# Side-chain swaps in a nanobody against a MerR-type helix-turn-helix protein

The target, an HTH merR-type domain-containing protein from unclassified Candidatus Omnitrophota: MDDNLVSIEQLAKMLGVSTATINYYTNLGLFKVTDRRGNARLYQKDIAKKLHEQIRQLRKQGYSLRVIQERLDKGYSI

The starting binder, a nanobody (VHH): QVQLQESGGGLVQAGGSLRLSCAASGTILALNAIGWYRQAPGKQREWVAGISFSDTIKYADFVKGRFTISRDNAKNTVFLQMNSLKPEDTAVYYCNRYSVADRSAREPWGKGTQVTVSS

Predicted structure:
């Protein structure tokens, strides 16, 4: 059941962002590498897609990415 | 509606091991801070271990290195590996979303999974 695992390039295409944006979100701890196959880093697409939409909504409200990450870490639902 | 289901409990001799599982529906566990709690007969429920969104892990002092919490995002599951079990670990174990600041549970409690450690 691996239909939910996607590469960084596939994820970028799905979300309409650059791979640089995916890397940036990964480095901030917002996106997580879920699995690896050989050298390819894989993301769980349903997790990343849901989180991306939540990030977009909070960004519209004026929250920075840093504050969004901190809220998630404190256990708030977003 | 968020529903969390605990499994993996059982009867084990002192010094033995068990692995508990926390599976969820209605939420993605990877987006949440998840904690394990336990309640022995006649005692208040107490926090055992937690894993934050960023995978920061904390344990109650009584764990003393015997338990390990982990997360498998692909399976939407959180685990509690319990080693070197003692009779005083006998309790019903629960998982829940929790507030990292005060370790309070954020959802209704599930049925839990019974862990019984014989001497």

Residues are numbered sequentially along each chain, without an antibody numbering scheme. The site combines helical target residues, including I47, K50, L51, L72 and D73, with loop residues such as L30, K32 and G75 to S77. The binder's CDR1 starts against target I47, K50 and L51. Its CDR2 reaches L30, K32, L51, L72 and D73, and its CDR3 meets K74, G75 and S77.

All structures here, and the effects of every swap, are inferred by computation and not measured. Each candidate is built on and compared with the reference, meaning the best design so far.

## 1. V100→Y

Binder V100, in CDR3, rests against target K74 and shares a backbone-to-backbone hydrogen bond with it. V100→Y is expected to lower affinity for the target. No reliable pose emerges, so the new contacts are unknown. An aromatic ring may fit poorly where compact valine lets the backbones meet.

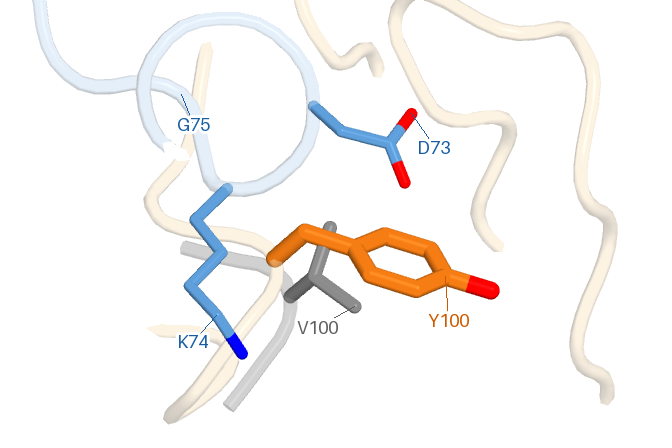
V100→Y beside target D73, K74 and G75, with the old side chain gray, the new one orange and target residues blue. Only one of the repeated predictions is pictured each time, with dashes for its possible hydrogen bonds; the discussion ignores those that don't recur across predictions.

## 2. F53→L

In CDR2, binder F53 nestles among target L30, K32, L51 and L72, and its backbone hydrogen-bonds to K32. F53→L is expected to weaken binding greatly. The variant cannot be placed with confidence. Leucine is also hydrophobic, but this leucine-lined patch probably needs the size and flat shape of the phenyl ring.

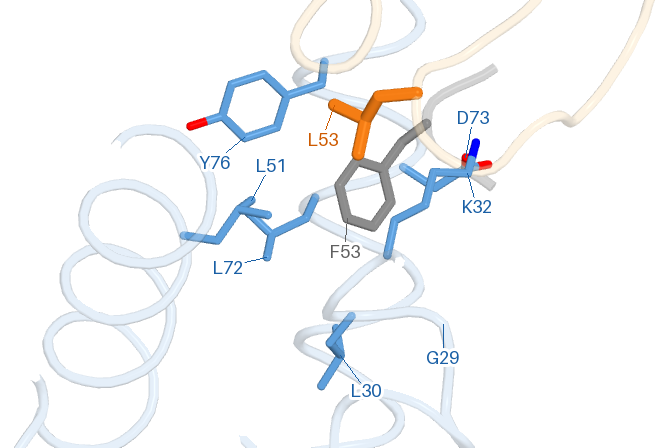
F53→L with target L30, K32, L51 and L72.

## 3. D55→T/V100→M

Binder D55, in CDR2, forms a salt bridge with target K32, while V100 lies against target K74. Owing to D55→T/V100→M, the complex is predicted to weaken sharply. Its geometry becomes uncertain. Threonine has no charge to pair with the lysine, and methionine is longer and more flexible than valine, so either swap could be responsible.

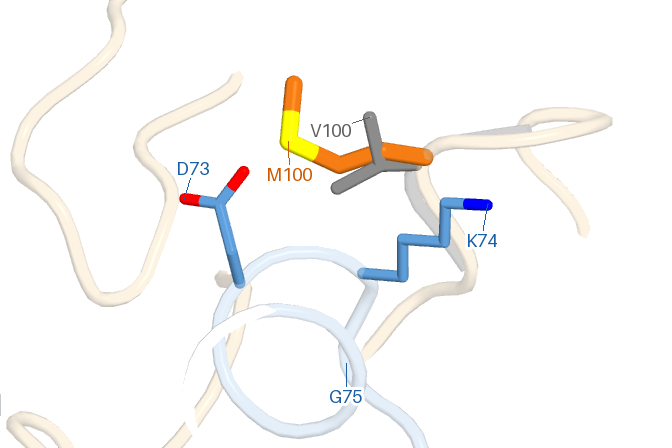
V100→M near target D73, K74 and G75.

## 4. R106→S

Binder R106, in CDR3, donates a hydrogen bond to the backbone of target G75. Against the reference, the R106→S variant loses on predicted affinity. It has no dependable pose. Serine is probably too short to reach the glycine's carbonyl, which may leave that loop without a partner.

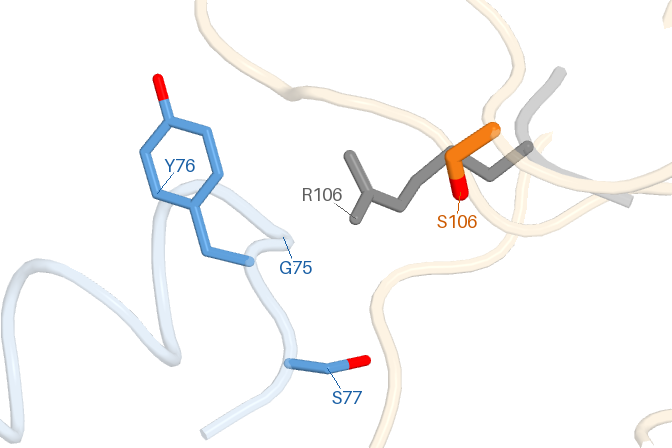
R106→S with target G75, Y76 and S77.

## 5. A30→M/R106→I

Binder A30, in CDR1, touches target I47, and R106 bonds to the backbone of target G75. Should the binder carry A30→M/R106→I, its predicted affinity will fall steeply. No convincing complex results. Isoleucine's side chain cannot donate a hydrogen bond, and methionine may crowd I47, but the effects cannot be separated.

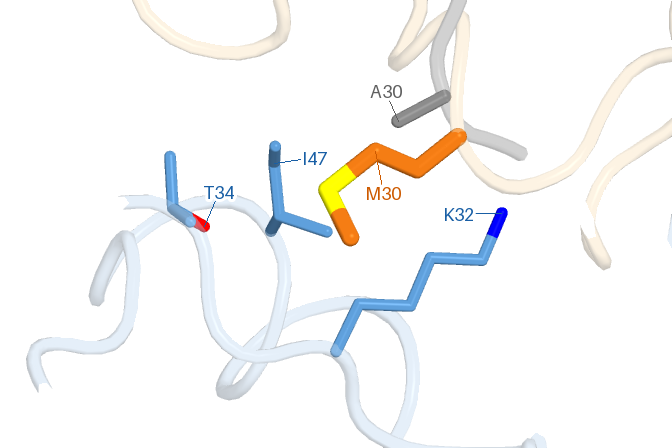
A30→M near target K32, T34 and I47, with the variant laid onto the earlier design's pose.

## 6. S99→L

Binder S99, in CDR3, only grazes target K74. The binder with S99→L is predicted to bind more avidly than the reference. Leucine now lies against target G75 and Y76. A glycine leaves its backbone exposed and a tyrosine offers a broad ring, so a larger nonpolar side chain probably buries surface that serine leaves open. This candidate becomes the reference.

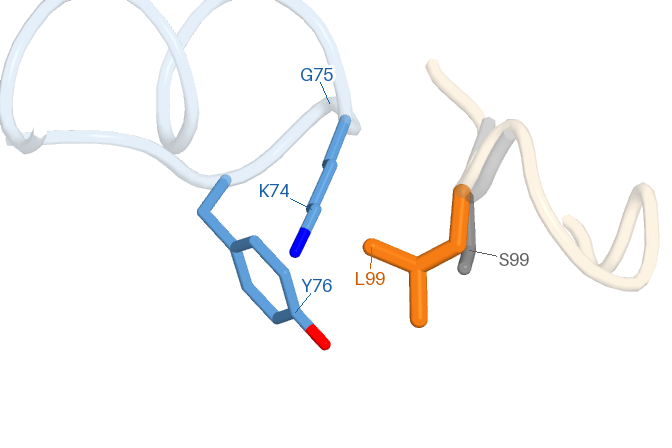
S99→L beside target K74, G75 and Y76.

## 7. L99→I/R103→G

Binder L99 covers target G75 and Y76, while R103, also in CDR3, has no lasting contact with the target. L99→I/R103→G is expected to lower affinity. Isoleucine keeps Y76 but loses G75, and G103 likewise makes no stable contact. In CDR1, binder T27 gains target D46 and I47 as I28 leaves target K50. Branching nearer the backbone may spoil the fit at 99, or glycine may loosen the loop. The reference keeps L99 and R103.

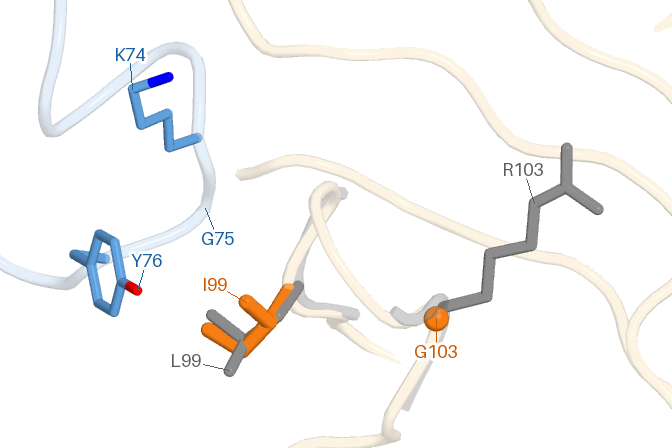
L99→I/R103→G with target K74, G75 and Y76.

## 8. V100→Y/R106→Q

Binder V100 holds target K74 through packing and a backbone hydrogen bond, and R106 reaches the backbone of target G75. V100→Y/R106→Q is expected to weaken binding severely. The pose is unresolved. Tyrosine alone is already unfavorable in candidate 1, and the shorter, neutral glutamine may add to the cost, although the two candidates have different references.

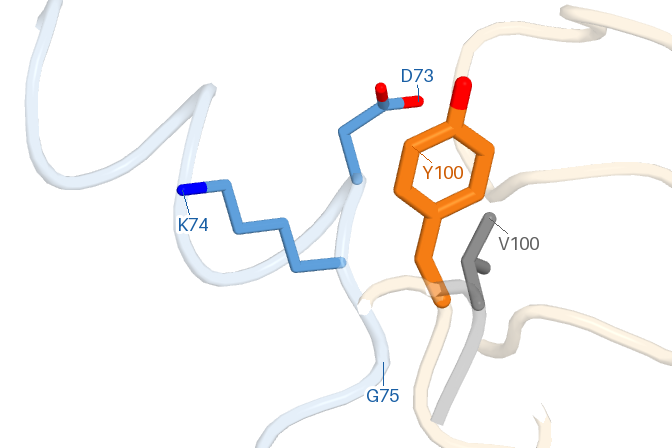
V100→Y next to target D73, K74 and G75.

## 9. A33→L/R97→H

Binder A33, in CDR1, brushes target G75, and R97, in CDR3, hydrogen-bonds to target S77. Owing to A33→L/R97→H, the modelled complex weakens greatly. No trustworthy arrangement appears. Histidine lacks arginine's reach and leucine needs more room than alanine, so both swaps could disturb the approach to this target loop.

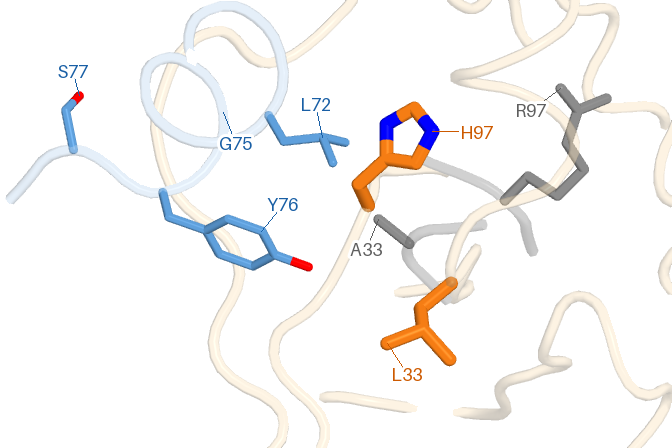
A33→L/R97→H with target L72, G75, Y76 and S77.

## 10. V100→Q

Binder V100 again starts against target K74, their backbones hydrogen-bonded. Against the reference, the V100→Q variant loses on computed affinity. Glutamine preserves the packing and the backbone bond, so the local contacts do not explain the result. However, binder R106 loses its bond to target G75. Taken with the tyrosine and methionine variants, this suggests that larger side chains at 100 unsettle CDR3.

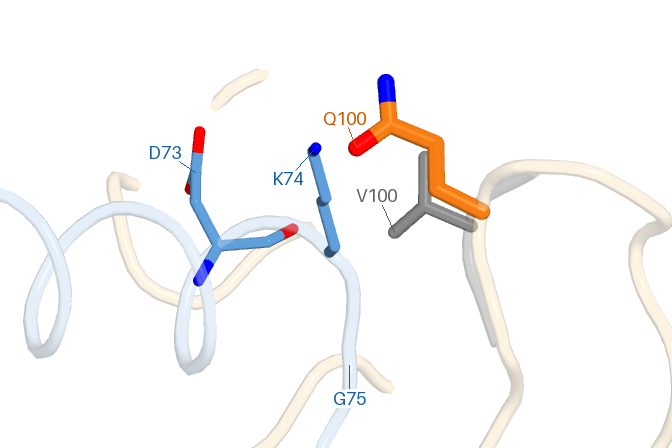
V100→Q beside target D73, K74 and G75.

## 11. N32→H/T56→R

Binder N32, in CDR1, lightly touches target S77, and T56, in CDR2, has no persistent target contact. Should the binder carry N32→H/T56→R, its affinity is predicted to rise. H32 still only skims S77, but R56 forms a salt bridge with target D73, an acid already hydrogen-bonded by binder S52 and S54. Meanwhile, binder R97 takes over from R106 in bonding to the backbone of target G75. The new charge pair is a plausible cause, though neither swap is tested alone. Both pass into the new reference.

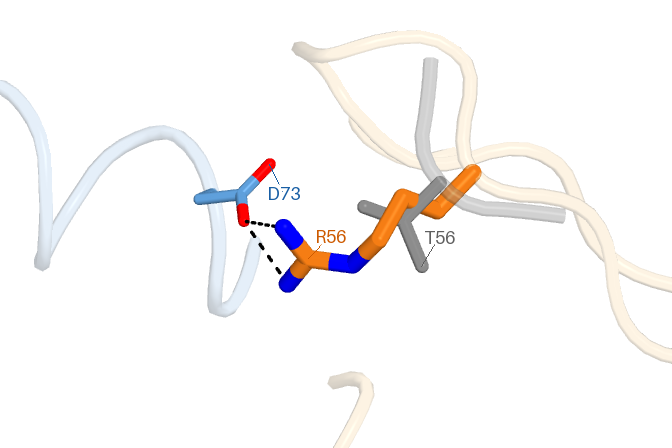
T56→R with target D73.

## 12. I28→G

Binder I28, in CDR1, leans on target K50. The binder with I28→G is predicted to bind less avidly than the reference. Glycine keeps no regular contact with the target. Binder H32 settles against target S77, but R97 loses its bond to that serine, and framework N73 loses target I47. Removing the side chain probably costs nonpolar contact with the helix and makes CDR1 more mobile.

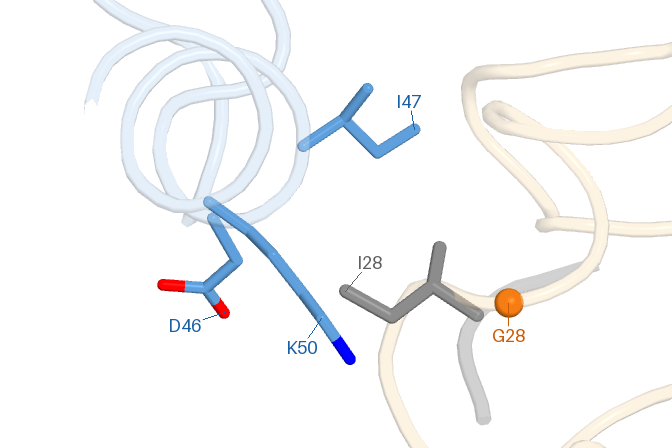
I28→G near target D46, I47 and K50.

## 13. R97→G

Binder R97 now hydrogen-bonds to both target S77 and the backbone of G75. R97→G is expected to lower affinity drastically. The binder has no well-defined position on the target. As a lone swap, this shows that the prediction depends on the arginine, probably for its long reach to the target loop and perhaps also for supporting the base of CDR3.

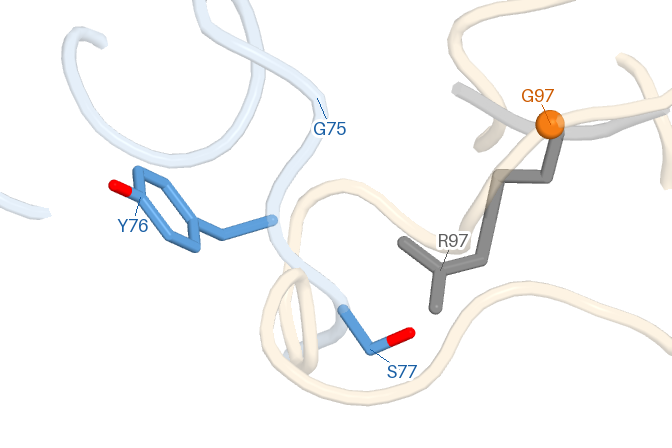
R97→G near target G75, Y76 and S77, with the variant laid onto the earlier design's pose.

## 14. I28→L/A30→G

In CDR1, binder I28 contacts target K50 and A30 contacts target I47. I28→L/A30→G is expected to improve binding. L28 sits against target D46 and I47, while G30 retains only a faint touch on I47. In the binder's framework, A74 gains a backbone hydrogen bond to target N4 and nonpolar contact with L5. The reshaped loop may let the framework approach the target's N-terminal segment, though neither swap can be credited alone. The pair is carried into the reference.

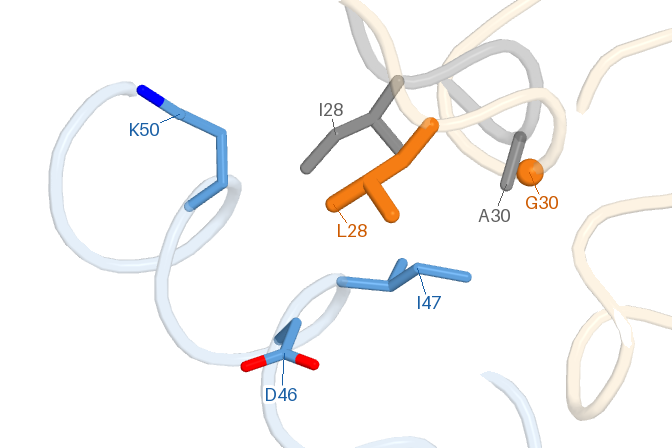
I28→L/A30→G with target D46, I47 and K50.

## 15. Y98→H/L99→P

In CDR3, binder Y98 skims target K74 and G75, and L99 lies against G75 and Y76. Owing to Y98→H/L99→P, the complex is predicted to weaken markedly. The pose shifts, leaving H98 just touching target S77 and I78, and P99 without a stable contact. Hydrogen bonds disappear from binder A74 to target N4, from R97 to G75, and from V100 to K74. Proline's constrained backbone may bend CDR3 out of register, but histidine could contribute too.

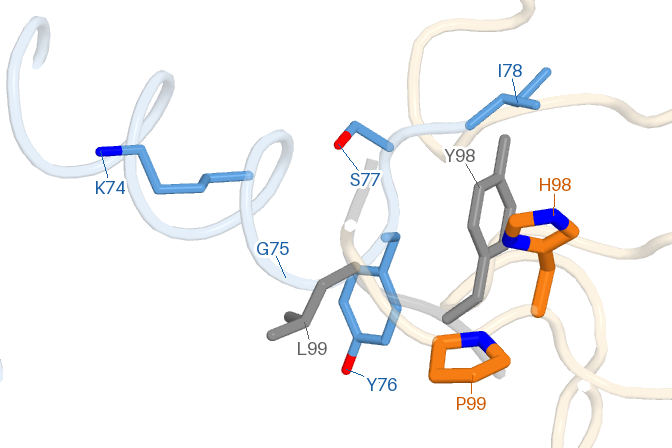
Y98→H/L99→P with target K74, G75, Y76, S77 and I78.

## 16. R97→Y/Y98→R

Binder R97 bonds to the backbone of target G75, while Y98 has only marginal contact with target K74 and G75. Against the reference, the R97→Y/Y98→R variant loses heavily on predicted affinity. No credible pose is found. Neighboring side chains often point in different directions, so an arginine at 98 probably cannot stand in for the one at 97. It may also be repelled by target K74.

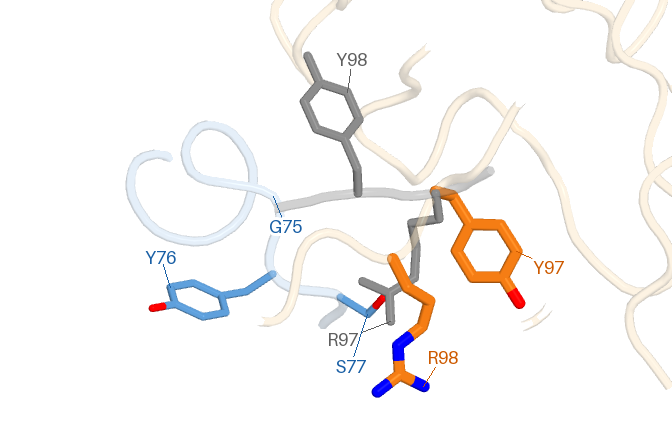
R97→Y/Y98→R near target G75, Y76 and S77.

## 17. F53→Y/S54→E

In CDR2, binder F53 sits among target L30, L51 and L72, and S54 hydrogen-bonds to target D73 through its backbone and side chain. Should the binder carry F53→Y/S54→E, its computed affinity will fall sharply. The placement is too uncertain to read contacts from. Tyrosine would bring a hydroxyl into a nonpolar patch, and glutamate would set a negative charge beside D73. Either could account for the loss.

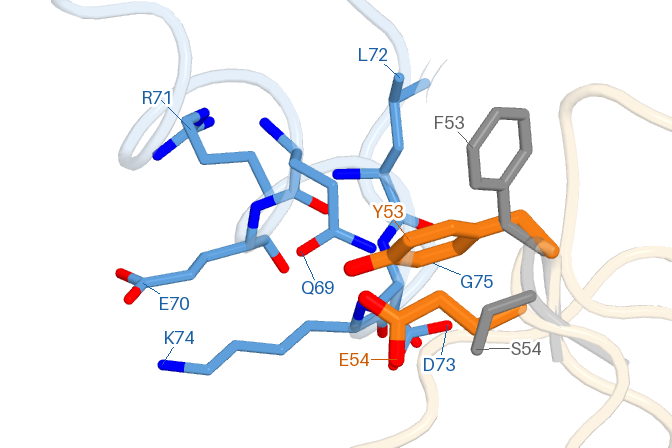
F53→Y/S54→E beside target Q69 through G75, with the variant laid onto the earlier design's pose.

## What the target wants from a binder

The best design overall is candidate 14, which carries I28→L/A30→G/N32→H/T56→R/S99→L. Its predicted binding is far better than that of the starting nanobody, and its modelled interface is confident.

Its sequence: QVQLQESGGGLVQAGGSLRLSCAASGTLLGLHAIGWYRQAPGKQREWVAGISFSDRIKYADFVKGRFTISRDNAKNTVFLQMNSLKPEDTAVYYCNRYLVADRSAREPWGKGTQVTVSS

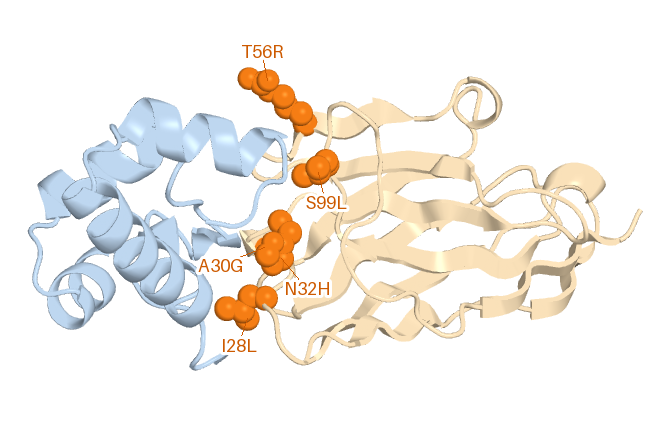
The whole final complex, with the target pale blue, the binder pale orange and the side chains that differ from the start as orange spheres.

In CDR2, the predictions favor phenylalanine at binder position 53, against target L30, L51 and L72, with polar partners around it. Binder S52 and S54 offer small hydrogen-bond donors to target D73, R56 gives it a positive charge, and D55 pairs with target K32.

In CDR3, they favor arginine at 97 to reach the backbone of target G75, leucine at 99 to cover G75 and Y76, and compact valine at 100 against K74. Binder R106 is retained, although its early bond to G75 passes to R97.

In CDR1, they favor leucine at 28 against target D46 and I47, together with glycine at 30, while binder L31 meets target K50 and L51. The binder's framework extends the interface, with N73 on target I47 and A74 on target N4 and L5.

The predictions argue against leucine at 53, larger side chains at 100, and glycine at 28 or 97. On evidence from paired swaps only, they also discourage an acid facing target D73, loss of the charge at 55, bulk at 30 or 33, and proline at 99. Each predicted gain keeps F53, R97 and V100 in place and adds contacts around them.